The binder covers an exposed β-strand of a DUF4262 domain-containing protein from Arthrobacter, along with the helices and loops around it. Every structure and binding effect described here is inferred by computation, not observed in an experiment.

Target sequence: MVEKTKLTIARYGWQLTMVEGGLFGPGFGYTAGLTERRHPELLVTGRDTQQTAGILHELVGIVLGRGHVLTAGMELPLHTREVYLAPLADPAPVLALAARIYRHRLRALQAVWVDDDGLLPWEQQVSDARAQPLYGAPPGPEP

Starting minibinder, 63 residues: MRFAEFASSGASTEREREELLELLKRLAENTTFVRRDDDGDDGEGETIISEEDFIALFADLLN

Binder residues 30 to 34 pair backbone to backbone with target Leu16, Met18 and Glu20, while the binder's first and third helices meet the target helix spanning Thr49 to Glu58. Each mutant is built from, and compared with, the best binder so far, called the reference.

## Mutant 1: N30L

Relative to the starting design, N30L makes a better predicted binder. Binder Asn30 rests against target Tyr12 and hydrogen-bonds to the backbone of target Trp14. Leucine gives up that bond but packs against both aromatic residues and keeps the backbone pairing with target Leu16. The added nonpolar contact plausibly outweighs the loss, and this mutant becomes the reference.

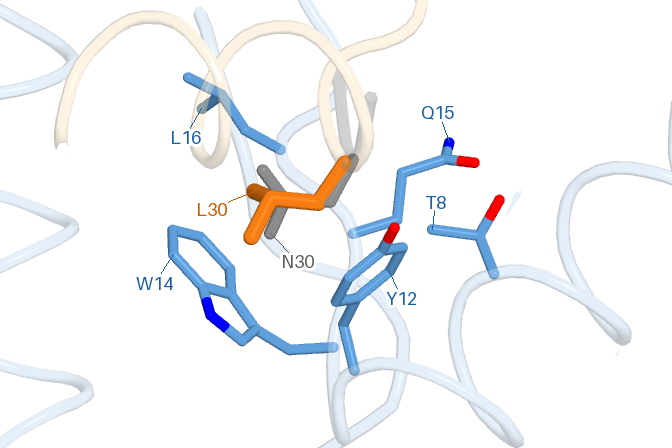
N30L, with the old side chain gray, the new one orange, and target residues including Tyr12, Trp14 and Leu16 blue. In every panel, a dashed line is a polar contact in that particular model; the text goes by what most predictions agree on, which may be fewer bonds.

## Mutant 2: E29Q+T32V

With E29Q+T32V, the modelled complex seems about as tightly bound. Binder Gln29 still touches target Tyr12 but loses the hydrogen bond to it. Binder Val32 likewise drops threonine's bond to target Gln15, and exchanges contact with target Met1 for Thr17. Neither bond appears essential. The reference stays.

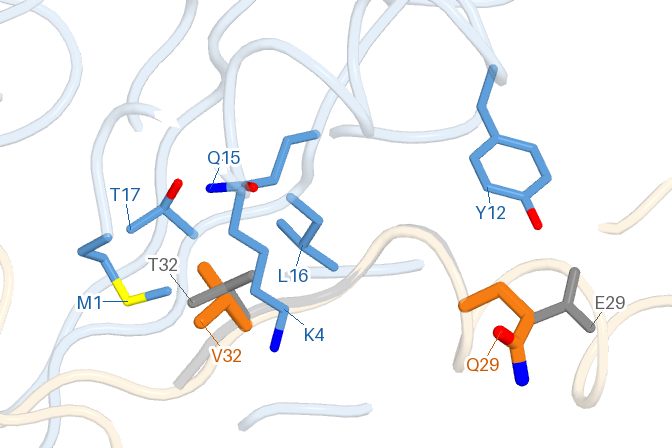
E29Q+T32V beside target Tyr12, Gln15 and Thr17.

## Mutant 3: L27V

L27V is predicted to leave the binder holding the target far less tightly. Binder Leu27, in the second helix, only grazes target Leu16, Ala53 and His57. Valine contacts His57, but elsewhere contacts with target His79 and a salt bridge to target Lys4 disappear. A shorter, β-branched residue may disturb the helix and its packing. The mutation is dropped.

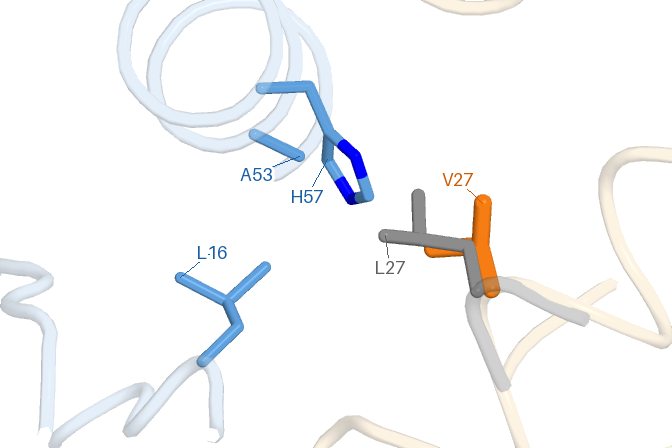
L27V near target Leu16, Ala53 and His57.

## Mutant 4: A7V+L30Q+V34L

The A7V+L30Q+V34L mutant is computed to bind more strongly than the reference. Binder Val7 settles against target Gln51 and Gly54, where alanine made little contact. Binder Leu34 keeps valine's contacts and also reaches target Leu97, while binder Gln30 restores the hydrogen bond to the backbone of target Trp14. Fuller packing may explain the gain, though no single mutation can be credited. All three carry forward.

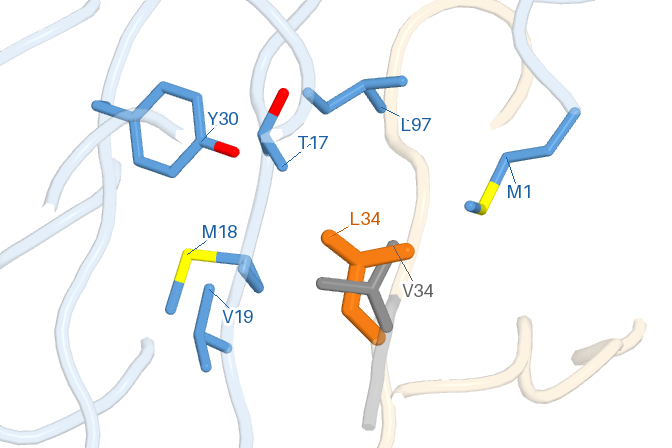
V34L among target Met1, Thr17, Val19 and Leu97.

## Mutant 5: M1V+F33R+R35H

Compared with the reference, M1V+F33R+R35H makes a much poorer predicted binder. In the reference, binder Met1 lies against target Glu58, binder Phe33 against target Met18, and binder Arg35 just brushes target Glu20. The mutant cannot be placed reliably on the target, so its contacts are unknown. Putting a charge in place of the Phe33 ring is one possible cause. None is kept.

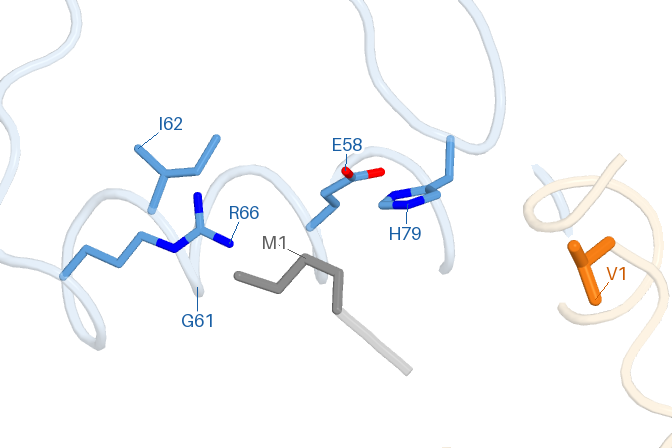
M1V, laid onto the earlier design's pose, near target Glu58 and His79.

## Mutant 6: L34T+G40I+F58N

With L34T+G40I+F58N, the modelled complex seems far more loosely bound. Binder Thr34 keeps the strand pairing but loses leucine's packing against target Met1, Thr17, Val19 and Leu97. Binder Asn58 replaces aromatic contact with target Gln50 and Ala53 by a hydrogen bond to Gln50, and binder Ile40 finds no lasting partner. Losing two nonpolar patches probably accounts for the decline, and the reference stands.

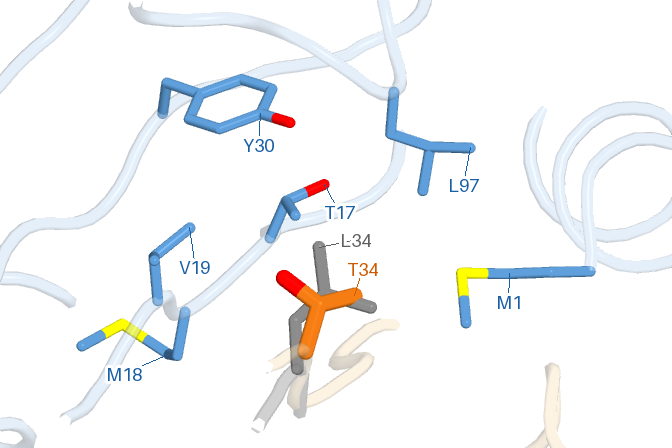
L34T among target Met1, Thr17, Val19 and Leu97.

## Mutant 7: G45S

G45S is expected to leave binding about as tight. Neither glycine nor serine at this position in the binder's second strand makes sustained contact with the target. New contacts elsewhere, with target His79 and Phe24, bring no evident benefit, so Gly45 remains.

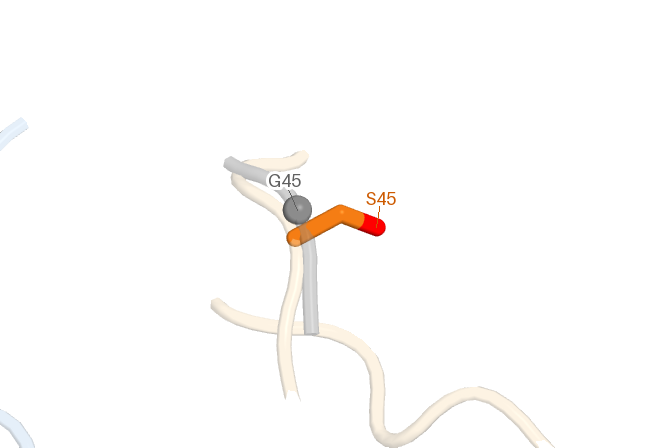
G45S, with no target residue close enough to be drawn.

## Mutant 8: T32V+D38P+D39E

The T32V+D38P+D39E mutant is predicted to bind about as strongly as the reference. Binder Val32 again loses the hydrogen bond to target Gln15 while preserving the backbone pairing. The binder's loop aspartates only skim the target around Phe24, and their replacements make no steady contact, so little seems at stake there. The reference is unchanged.

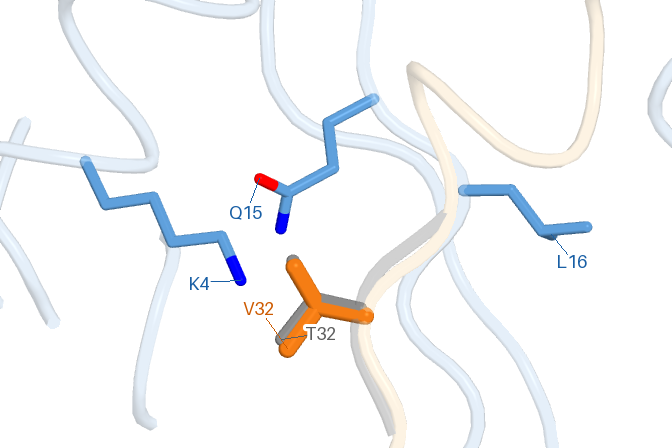
T32V beside target Lys4, Gln15 and Leu16.

## Mutant 9: L27S+T32S+D60T

Relative to the reference, L27S+T32S+D60T makes a far poorer predicted binder. Beforehand, binder Leu27 packs against target Trp14 and Leu16, while binder Thr32 and Asp60 hydrogen-bond to target Gln15 and Gln50, respectively. No dependable bound arrangement emerges for the mutant. Given L27V, losing the leucine is a reasonable suspect, although the other changes may contribute. All are discarded.

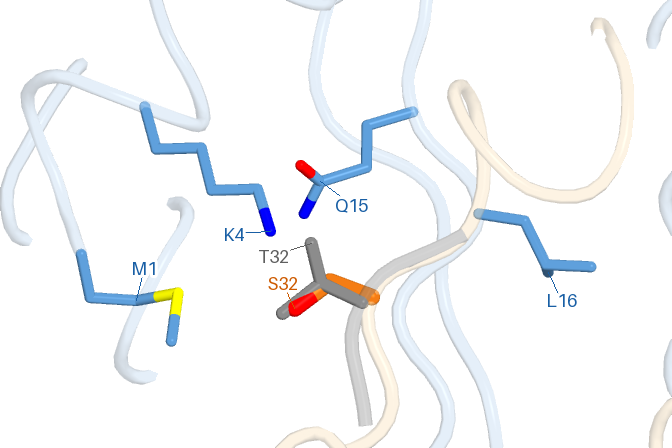
T32S near target Met1, Lys4, Gln15 and Leu16.

## Mutant 10: E5L+F33Y+E46K

With E5L+F33Y+E46K, the computed complex seems much more loosely bound. Binder Leu5 keeps contact with target His79, and binder Tyr33 stays on target Met18 while adding Glu20. Binder Lys46 loses glutamate's salt bridge to target Lys4 and touches target Met1 instead. Packing against target Gly54, Glu58 and Leu97 also suffers. Repulsion between the lysines is a plausible cause, but is not tested alone. The reference holds.

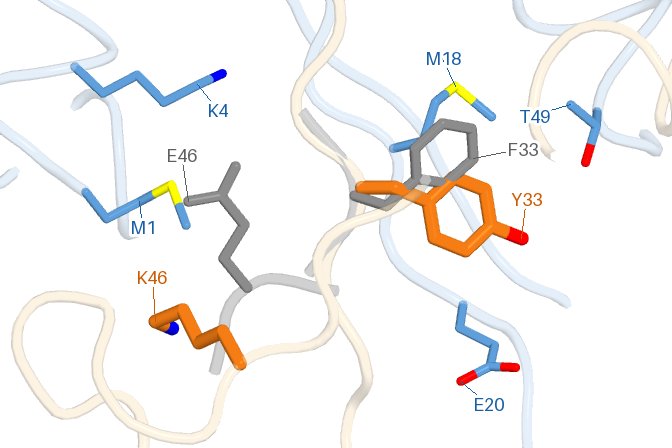
F33Y+E46K with target Lys4, Met18 and Glu20.

## Mutant 11: T32I+L57M

In the model, T32I+L57M leaves the binder attached about as tightly. Binder Ile32 trades the hydrogen bond to target Gln15 for broader packing that takes in target Met1, Thr17 and Leu97. Binder Met57 keeps leucine's backbone hydrogen bond to target Gln50. The extra contacts yield no net gain for this pair, and neither mutation is adopted.

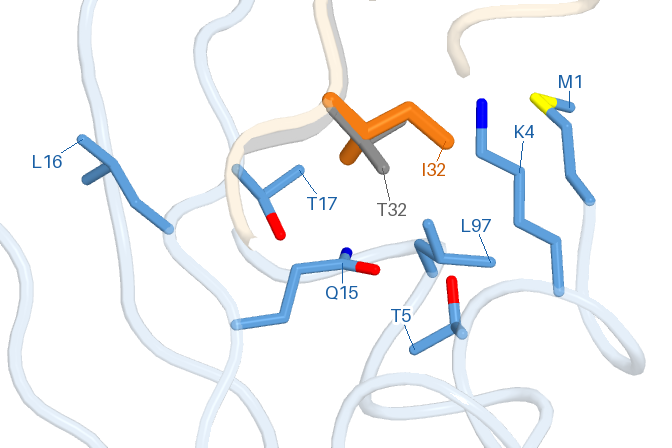
T32I among target Met1, Gln15, Thr17 and Leu97.

## Mutant 12: S8T+E29A

The S8T+E29A mutant is expected to bind about as strongly as the reference. Binder Thr8 retains a hydroxyl and, like serine, hydrogen-bonds to the backbone of target His79. Binder Ala29 still touches target Tyr12 without glutamate's hydrogen bond, again suggesting that this bond adds little. The reference stays.

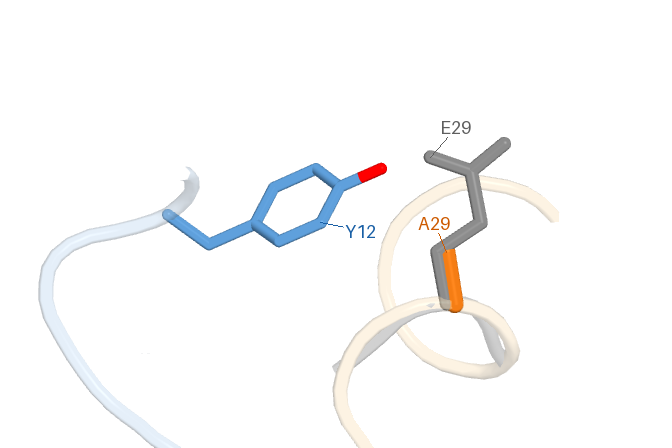
E29A beside target Tyr12.

## Mutant 13: E29I

Against the reference, E29I makes a roughly equivalent predicted binder. Binder Ile29 lies against target Tyr12 but cannot form glutamate's hydrogen bond. Since glutamine and alanine also fit here in combination with other mutations, the position appears tolerant of both size and polarity. Glu29 is retained.

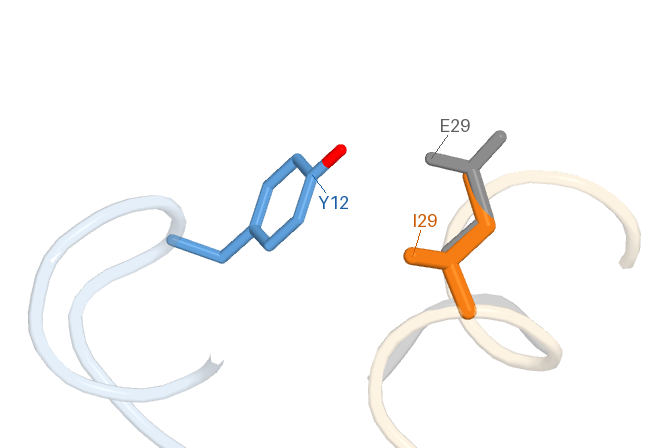
E29I beside target Tyr12.

## Mutant 14: E44D+D60Y+L61V

With E44D+D60Y+L61V, the modelled complex seems far looser. Binder Tyr60 abandons aspartate's hydrogen bond to target Gln50 and lies across target Ala53, Gly54 and His57. Binder Val61 loses leucine's contact with Gln50, and binder Asp44 lacks even glutamate's faint contacts. The binder shifts, and its Phe3 leaves target Ala53 and Gly54, which suggests that the tyrosine competes for that surface. None carries forward.

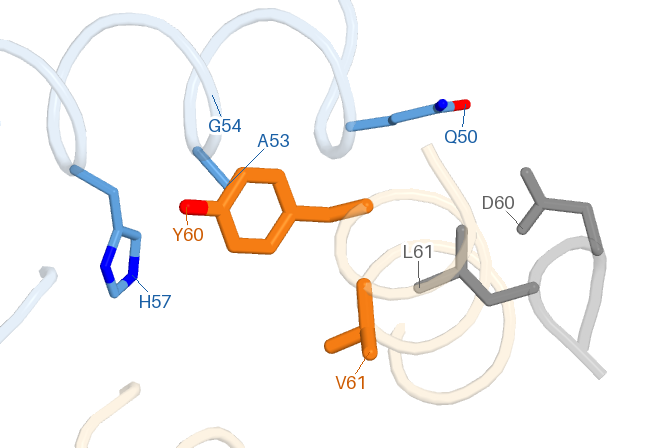
D60Y+L61V, with the old binder laid onto the new pose, near target Gln50, Ala53, Gly54 and His57.

## Mutant 15: S8T

S8T alone is predicted to leave binding about as tight. The hydrogen bond to the backbone of target His79 persists, although neighbouring binder Val7 loses contact with target Gly54. Threonine's extra methyl group apparently offers no advantage, so Ser8 stays.

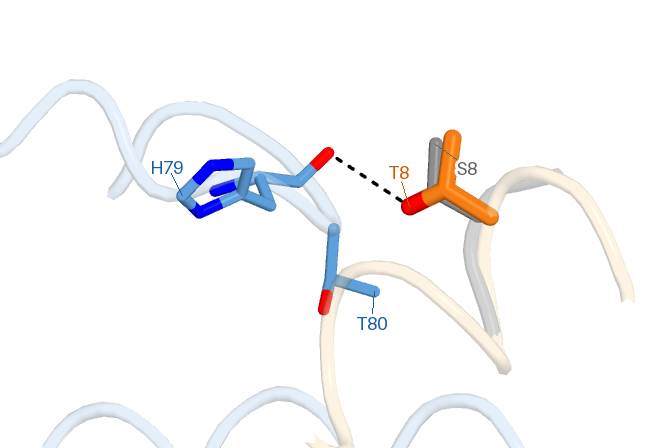
S8T beside target His79 and Thr80.

## Mutant 16: T32I+E44Y

The T32I+E44Y mutant is computed to bind more strongly than the reference. Binder Ile32 again replaces a hydrogen bond with packing across target Met1, Gln15, Thr17 and Leu97. Binder Tyr44 rests on target Val19 and Ala96, a nonpolar patch that glutamate scarcely reached. Because T32I brings no gain alongside L57M, the tyrosine may be the difference, alone or together with Ile32, but it is never tested separately. Both mutations are kept.

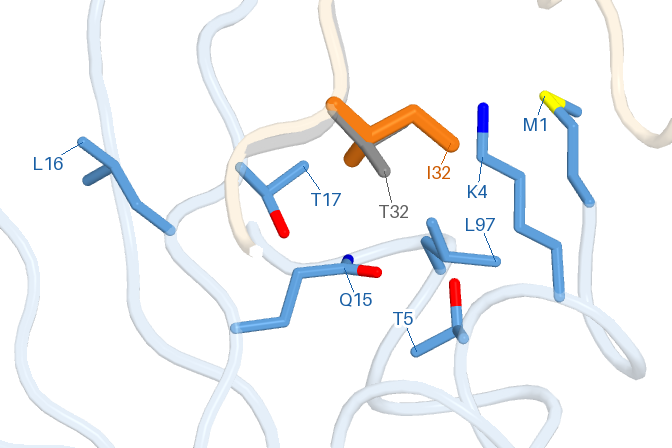
T32I with target Met1, Gln15, Thr17 and Leu97.

## The resulting design

The best design overall is mutant 16, which carries A7V+N30Q+T32I+V34L+E44Y relative to the start. It is predicted to bind far better than the starting design, and its interface is modelled with confidence.

Final sequence: MRFAEFVSSGASTEREREELLELLKRLAEQTIFLRRDDDGDDGYGETIISEEDFIALFADLLN

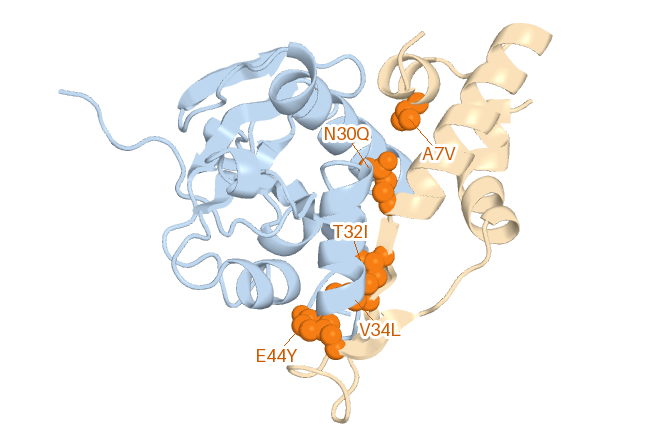
The whole final complex, with the target pale blue, the binder pale orange, and side chains that differ from the start as orange spheres.

## What this target wants

The predictions favor a binder strand paired with target Leu16, Met18 and Glu20 and surrounded by sizeable nonpolar side chains. Binder Ile32, Leu34 and Tyr44 together cover target Thr17, Val19, Ala96 and Leu97, while binder Phe33 covers target Met18. At binder position 30, leucine improves on asparagine, and glutamine also features in improved designs.

Along the target helix bearing Gln50 and Gly54, the favored design packs binder Phe3, Val7, Phe58 and Leu61, with a hydrogen bond from binder Asp60. It also keeps leucine at binder position 27, a small hydroxyl residue at 8 for target His79, and an acid at 46 facing target Lys4. Binder positions 29, 38, 39 and 45 tolerate the substitutions tried, without predicted gain.

The clearest change to avoid is shortening binder Leu27. Combined mutants also argue, less directly, against a charge at binder position 33, small polar residues at 34 or 58, a positive charge at 46, and a bulky ring at 60 together with a shorter side chain at 61.